# Tuning a minibinder against a CASTOR ACT domain-containing protein

The target was a CASTOR ACT domain-containing protein from Pseudoalteromonas.

Target sequence: MNFNLRVLPELYSIYKLKDLSNIELPKTREFFSLTVTDDEYSLISSVEIDSEYESVSRNWKCIKVDGELPFDAVGVTASLCSAVANGGVSLFAVCTHDRDFILIEENTLEQAIELLKGAGHKFDL

Starting minibinder: SGERERILNRFEAAAFRLARAVNAKDEGGARRAKREIFSALEELVRKGRMLERVARSLERLADLYISRGRMSERDAEQYVRAARTNVRLYELLN

This is the structural model for those sequences.
Amino acid sequence: MNFNLRVLPELYSIYKLKDLSNIELPKTREFFSLTVTDDEYSLISSVEIDSEYESVSRNWKCIKVDGELPFDAVGVTASLCSAVANGGVSLFAVCTHDRDFILIEENTLEQAIELLKGAGHKFDL
Amino acid sequence: SGERERILNRFEAAAFRLARAVNAKDEGGARRAKREIFSALEELVRKGRMLERVARSLERLADLYISRGRMSERDAEQYVRAARTNVRLYELLN
């Protein structure tokens, strides 16, 4: 199954936060992700944060899968991730109600794009 | 090309002026820097170096920094890097 993909314009940082104090939702954004588990507060943001964090990984780009994905779509995330990972490029995936997002380090973005195009996917300009 | 780099250098200088003006609460300086940023982005679009939707997203990001009332030096660095990467990406995909 082949998708139209779109590289989002911003650069993102991935933070491990100490707590949720002072987290603000940007009023305008293409992508912002906060994940909370029993032992982690993980934030992906395109703007610098004021909150205390334990660590940060910077200079990520986000590839958005255009179109809404039904919950029963089989293997969509796995197919996209496998195309990139099989070429030796690291990624993080974020799946939402409507669609998938794939974060790629900027220094390997062009390689990831070539891998995804080689798998038959198209990039929307 | 030299023209593309000149436009990007103008964008970069304006981005750092925006950060300084926003952090200093210098509304006039922020407005001037914003105009220079938007002018550079629109020129990149007009010259076929950037998609209009990308330029508008970067314009909204500048407005976000202004409305937040803060734009760290790292925000400015990331903003400039994003613009340069999008220009390269346009060339790759176009």

Every structure and binding outcome here was computed, and none was measured.

## Round 1: V54I+Q78R

For predicted binding, V54I+Q78R was strongly detrimental, so the starting design remained the parent sequence. In binder helix 3, isoleucine kept valine's contact with target P9. In helix 4, Q78 had only grazed the target, whereas arginine hydrogen-bonded to target S13 but came near target R58. Repulsion between the arginines may have outweighed the new bond.

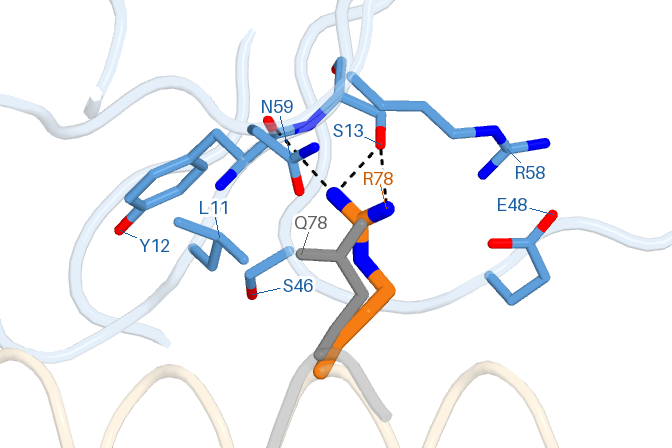
Q78R near target S13 and R58, with the old side chain in gray, the new one in orange and target residues in blue. These views use one predicted model apiece and draw its polar contacts as dashes; the text goes by what most predictions agree on, which may be fewer bonds.

## Round 2: N86D

The N86D variant was predicted to bind better and became the parent sequence. This helix 4 residue stayed against target P9, trading a hydrogen bond to its backbone for a salt bridge with target K61. Aspartate is about the size of asparagine, so it probably supplied a complementary charge without crowding the site.

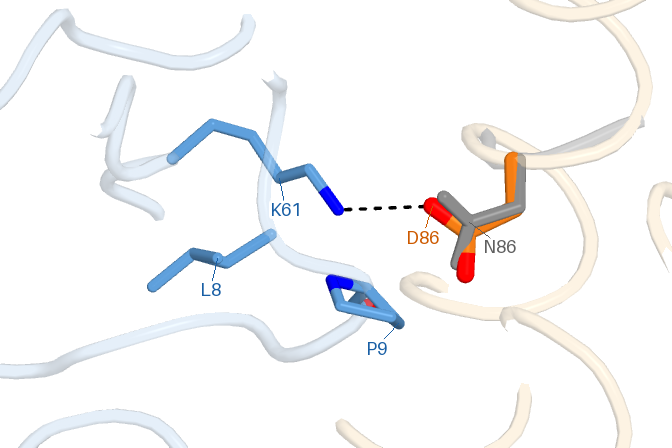
N86D beside target P9 and K61.

## Round 3: R74D+T85E

The computed effect of R74D+T85E was highly unfavorable. In the parent sequence, R74 lay against target R58, while T85 touched target K61 and hydrogen-bonded to target E106. The variant could not be placed reliably on the target. A glutamate beside E106 might be repelled, but there were no trustworthy contacts to check.

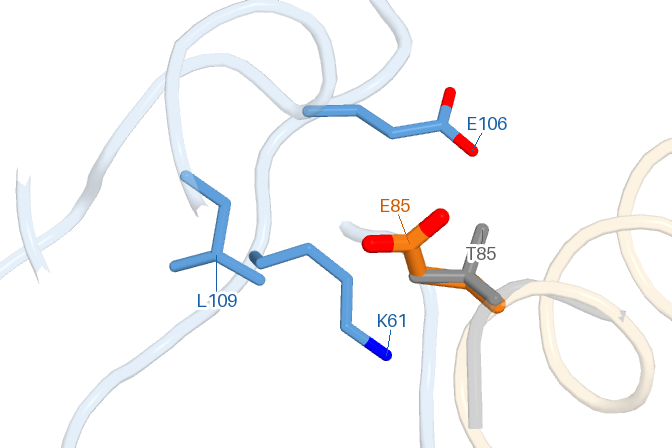
T85E with target K61, E106 and L109.

## Round 4: L64E

L64E was expected to make binding neither stronger nor weaker, and was not kept. The helix 3 leucine had rested on target R29. Glutamate instead touched target P26 and K27 and hydrogen-bonded to K27's backbone and to T28. Binder R68 and R88 gained salt bridges, while binder Y65 lost target V47. The extra polar contacts brought no net benefit, perhaps because they competed with water.

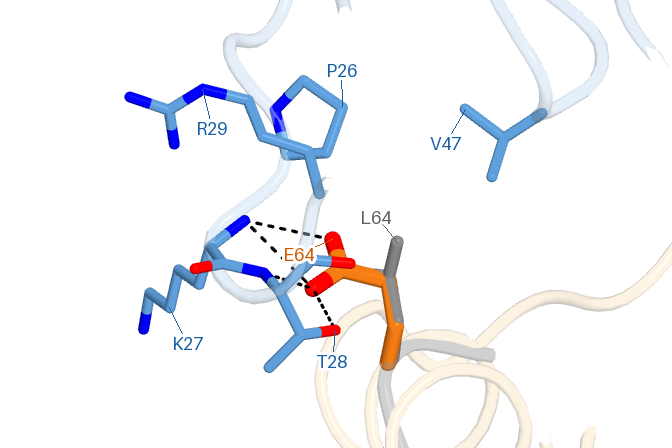
L64E alongside target P26, K27, T28 and R29.

## Round 5: S57H+L58G

In the model, S57H+L58G was very damaging to binding. Histidine stayed on target P9 but exchanged serine's hydrogen bond to target E30 for one to E10. Glycine gave up leucine's contact with P9. It also tends to destabilize helices, so it may have loosened binder helix 3, though either substitution could have contributed.

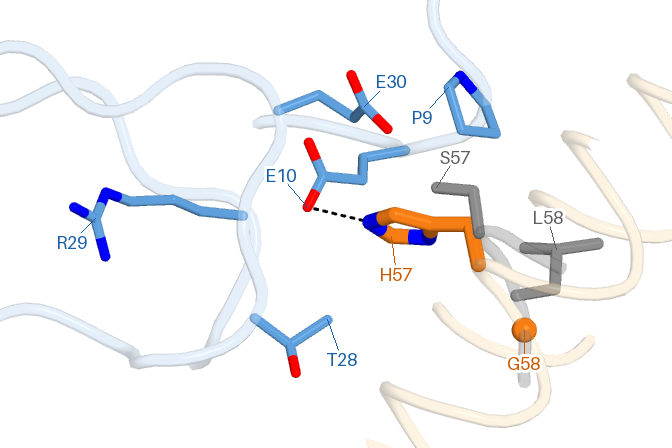
S57H+L58G near target P9, E10 and E30.

## Round 6: L58E+R74W

Next to the parent sequence, L58E+R74W was predicted to bind far worse. Tryptophan removed the like-charge pairing with target R58 and hydrogen-bonded to target E48. Glutamate, however, hardly reached target P9, and binder V54 lost that proline too, while binder S57 lost its bond to target E30. As in round 5, this suggested that P9 needs nonpolar cover.

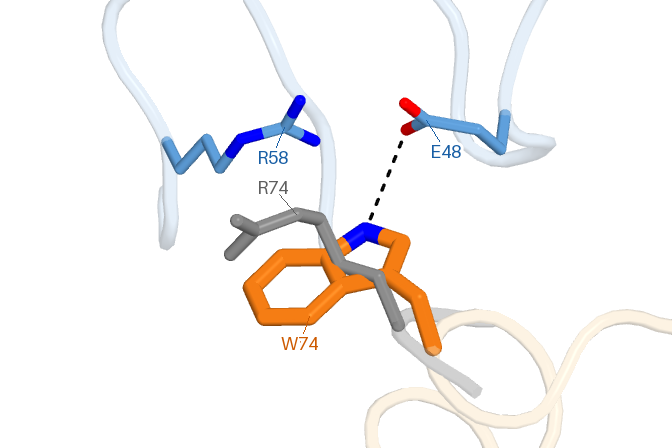
R74W with target E48 and R58.

## Round 7: D75R

D75R had a sharply unfavorable effect on modelled binding. The helix 4 aspartate had hydrogen-bonded to the backbone of target E48. Arginine bonded to the backbone of target S46 and V47 instead, and binder Y65 lost its hold on V47. A positive charge looks attractive beside E48, but backbone NH groups need an acceptor, a role arginine's side chain cannot fill.

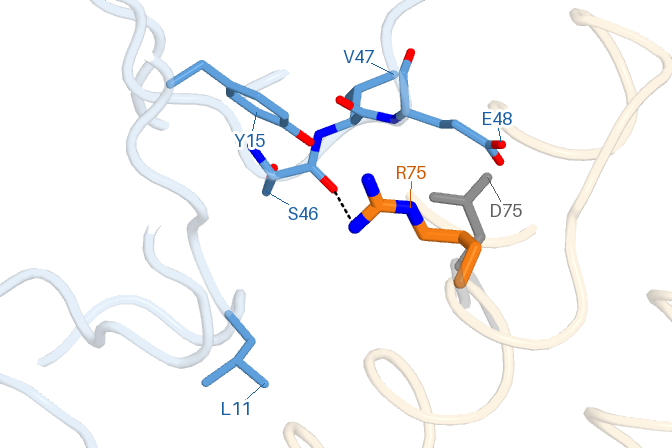
D75R beside target S46, V47 and E48.

## Round 8: S57W+L89Y

There was reason to expect much weaker binding from S57W+L89Y. Binder S57 had sat against target P9 and bonded to E30, while binder L89 nestled against target V7 and L109. With both enlarged to aromatics, no dependable binding arrangement emerged. Crowding at either site is a plausible cause.

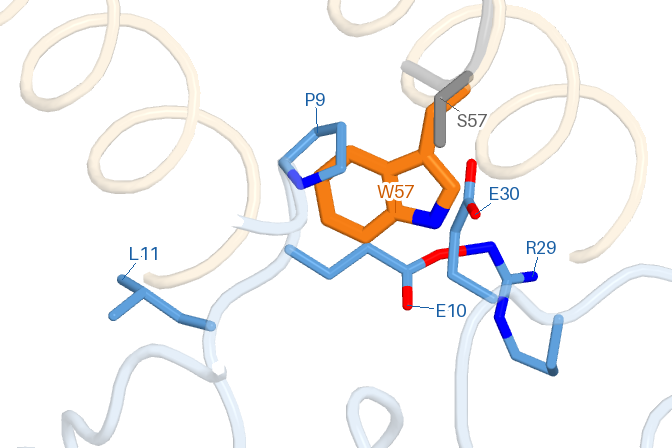
S57W near target P9 and E30, with the variant overlaid on the earlier design's pose.

## Round 9: R53W+R70H

As far as predicted binding went, R53W+R70H was detrimental. Tryptophan in helix 3 removed a like-charge pairing with target R6 and touched both R6 and P9. In the binder loop that follows, histidine lost arginine's salt bridge to target D50. Shorter and mostly uncharged, it may have cost more than tryptophan returned.

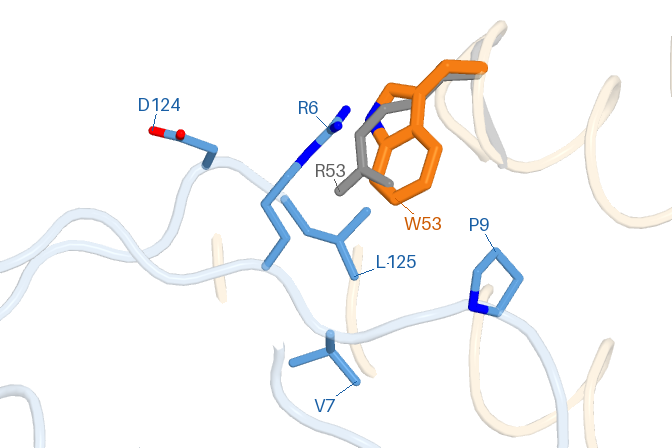
R53W beside target R6 and P9.

## Round 10: L92E

The L92E variant bound far worse in the prediction. Near the end of helix 4, leucine had lain against target E110 and I113. Glutamate lost that packing and put a negative charge near E110, likely a double penalty. Binder S57 and D86 also slipped off target P9, and a new salt bridge from binder R88 to E110 did not compensate.

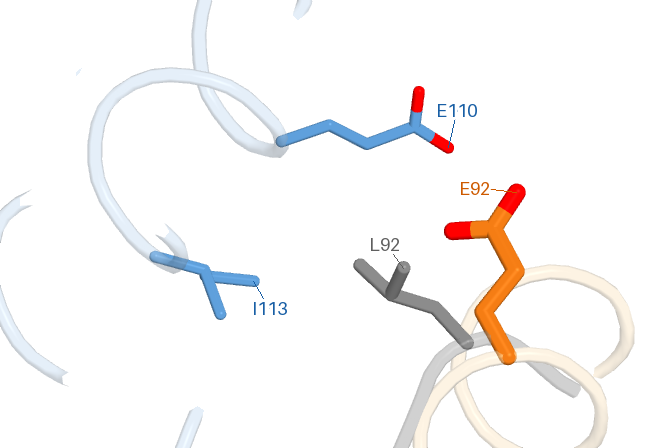
L92E facing target E110 and I113.

## Round 11: D86G

The predicted effect of D86G was strongly unfavorable. Glycine gave up both the contact with target P9 and the salt bridge to target K61, and binder R81 and T85 lost packing against target E106. Together with round 2, this pointed to D86 as an anchor, although glycine may also have weakened the helix itself.

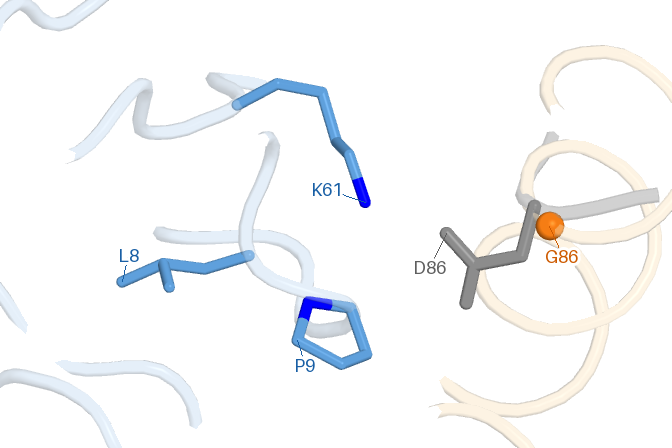
D86G near target P9 and K61.

## Round 12: S72K+T85L

S72K+T85L was expected to strengthen binding, and both substitutions entered the parent sequence. In the binder loop, serine had only brushed target E48. Lysine lay along E48, hydrogen-bonded to the backbone of target I49 and formed a salt bridge with target D50, a good match for this acidic stretch. Leucine kept threonine's contacts with target K61 and E106 but lost the hydrogen bond.

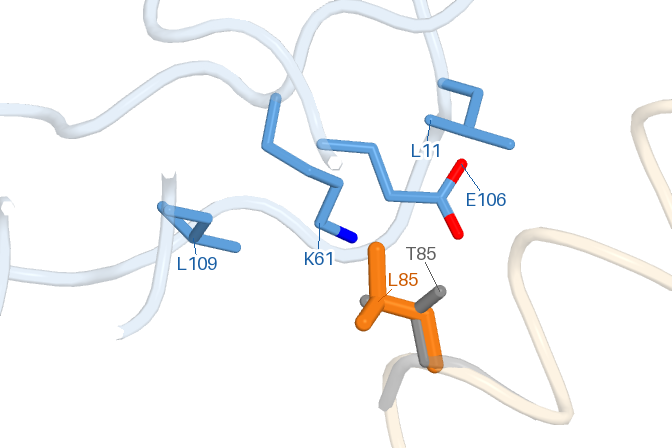
T85L with target K61 and E106.

## Round 13: R74M+L93K

R74M+L93K hurt computed binding. Methionine preserved arginine's contacts with target E48 and R58 without the charge. At the tip of helix 4, lysine largely withdrew from target F123 and L125, where leucine had been seated. Losing that hydrophobic contact is the likelier explanation, though the two substitutions were not separated.

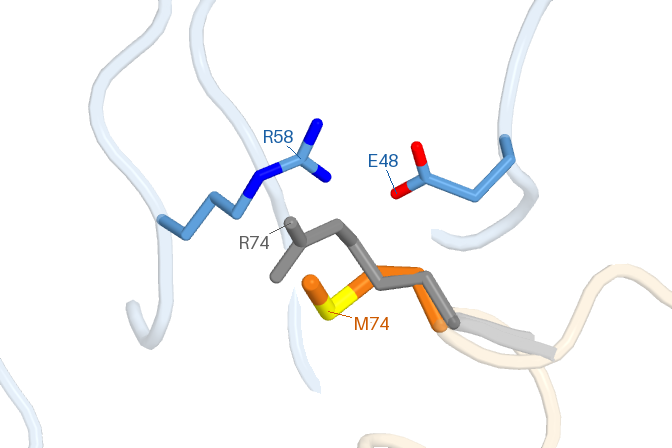
R74M beside target E48 and R58.

## Round 14: G2A+L51S

Compared with the parent sequence, G2A+L51S was predicted to bind better, and both were carried forward. Position 2, in binder helix 1, made no lasting target contact before or after. Serine kept leucine's contact with target L125, and binder Y90 and N94 now touched L125 too. The smaller loop residue may have made room for them, while alanine may have steadied its helix.

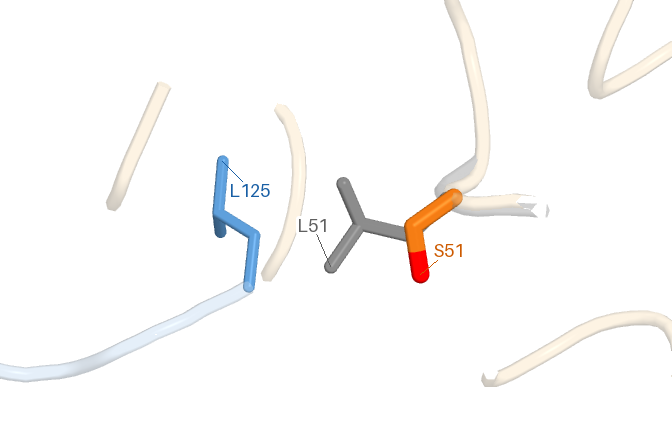
L51S next to target L125.

## Round 15: Y90N+L93N

The modelled effect of Y90N+L93N on binding was very unfavorable. Binder position 90 lost target L125, position 93 kept L125 but lost target F123, and binder N94 came away as well. Small polar asparagines probably covered this greasy patch poorly, echoing round 13.

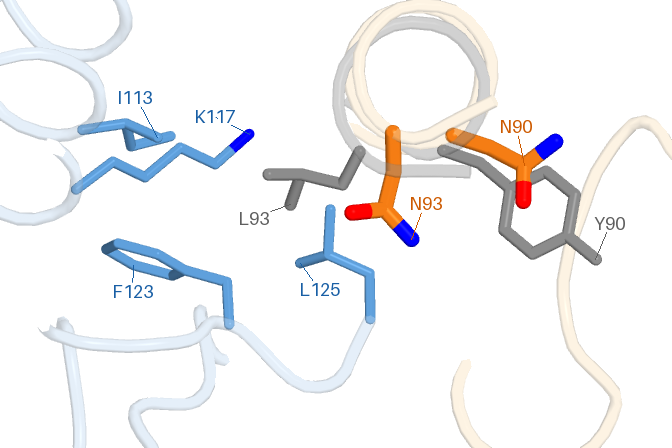
Y90N+L93N near target F123 and L125.

## Round 16: L61D+N94S

L61D+N94S was expected to leave binding about the same, and was not adopted. In helix 3, aspartate kept leucine's contact with target E10, adding a like-charge pairing there but also a salt bridge to target R29. Those effects may have cancelled. The terminal serine made only slight contact with target L125, suggesting that N94's packing there mattered little.

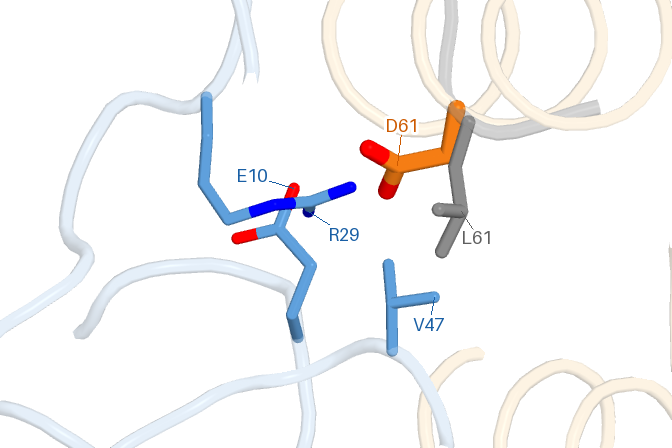
L61D with target E10 and R29.

## Round 17: L85T

For predicted binding, the reversion L85T was neutral, so leucine stayed. Threonine touched target K61 and E106 just as leucine had, and restored the hydrogen bond to E106. With the two apparently interchangeable, the gain in round 12 most likely came from S72K.

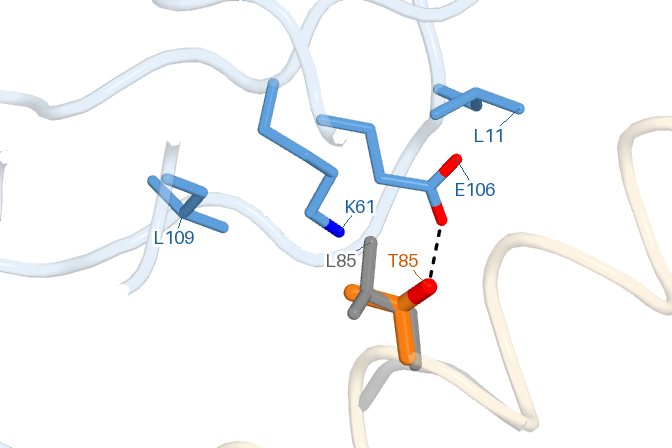
L85T with target K61 and E106.

## Round 18: A2E+Q78S

The A2E+Q78S variant was predicted to bind about as well as the parent sequence, which was retained. Binder position 2 still had no stable contact. Serine lost glutamine's hydrogen bond to target N59 and only skimmed target L11 and S46. That bond seemed dispensable, so any harm from Q78R in round 1 more likely reflected added charge or bulk.

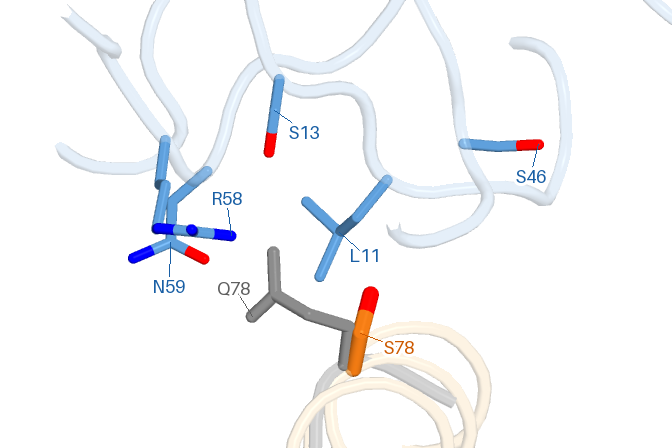
Q78S near target L11, S46 and N59.

## Round 19: S51G+Y65I

S51G+Y65I was expected to weaken binding. Glycine lost serine's contact with target L125, and isoleucine in helix 3 scarcely reached target V47, which tyrosine had covered. Either loss could have mattered, although Y65 had left V47 in round 4 without a net penalty.

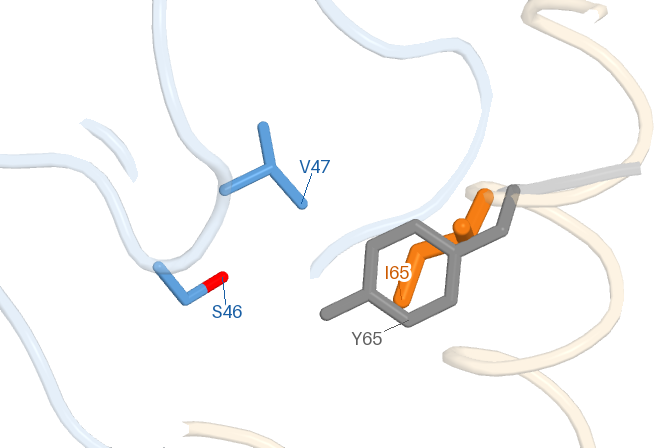
Y65I beside target S46 and V47.

## The final design

The best design came from round 14 and carried G2A+L51S+S72K+T85L+N86D. It was predicted to bind far better than the starting design, with a confidently modelled interface.

Final sequence: SAERERILNRFEAAAFRLARAVNAKDEGGARRAKREIFSALEELVRKGRMSERVARSLERLADLYISRGRMKERDAEQYVRAARLDVRLYELLN

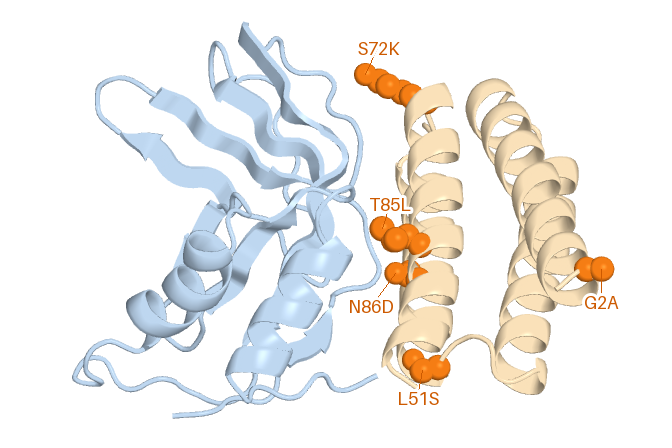
The final complex, with the target in pale blue, the binder in pale orange and side chains that differ from the start as orange spheres.

## What this target wants

The predictions favor an interface carried by binder helices 3 and 4 and the loop between them. They favor complementary charges: aspartate at binder position 86 for target K61, and lysine at 72 and arginine at 70 for the acidic loop around target D50. Binder D75 appears best left bonded to the backbone of target E48.

They also favor nonpolar cover, with binder L92 on target I113, binder Y90 and L93 on the patch formed by target F123 and L125, and binder V54 and L58 on target P9. Serine suited binder positions 51 and 57, and leucine suited 89. Apart from L92, the evidence for these came from paired substitutions. Binder position 85 accepted leucine or threonine, and 2, 61, 64 and 94 looked tolerant.

The predictions argue against glutamate at binder position 92, arginine at 75 and glycine at 86. More tentatively, they discourage arginine at 78, glutamate at 85, bulky aromatics at 57 or 89, and stripping hydrophobic side chains from 58, 90 or 93. Removing the like-charge pairings at binder R53 or R74 never came with a predicted gain, though neither was tested alone.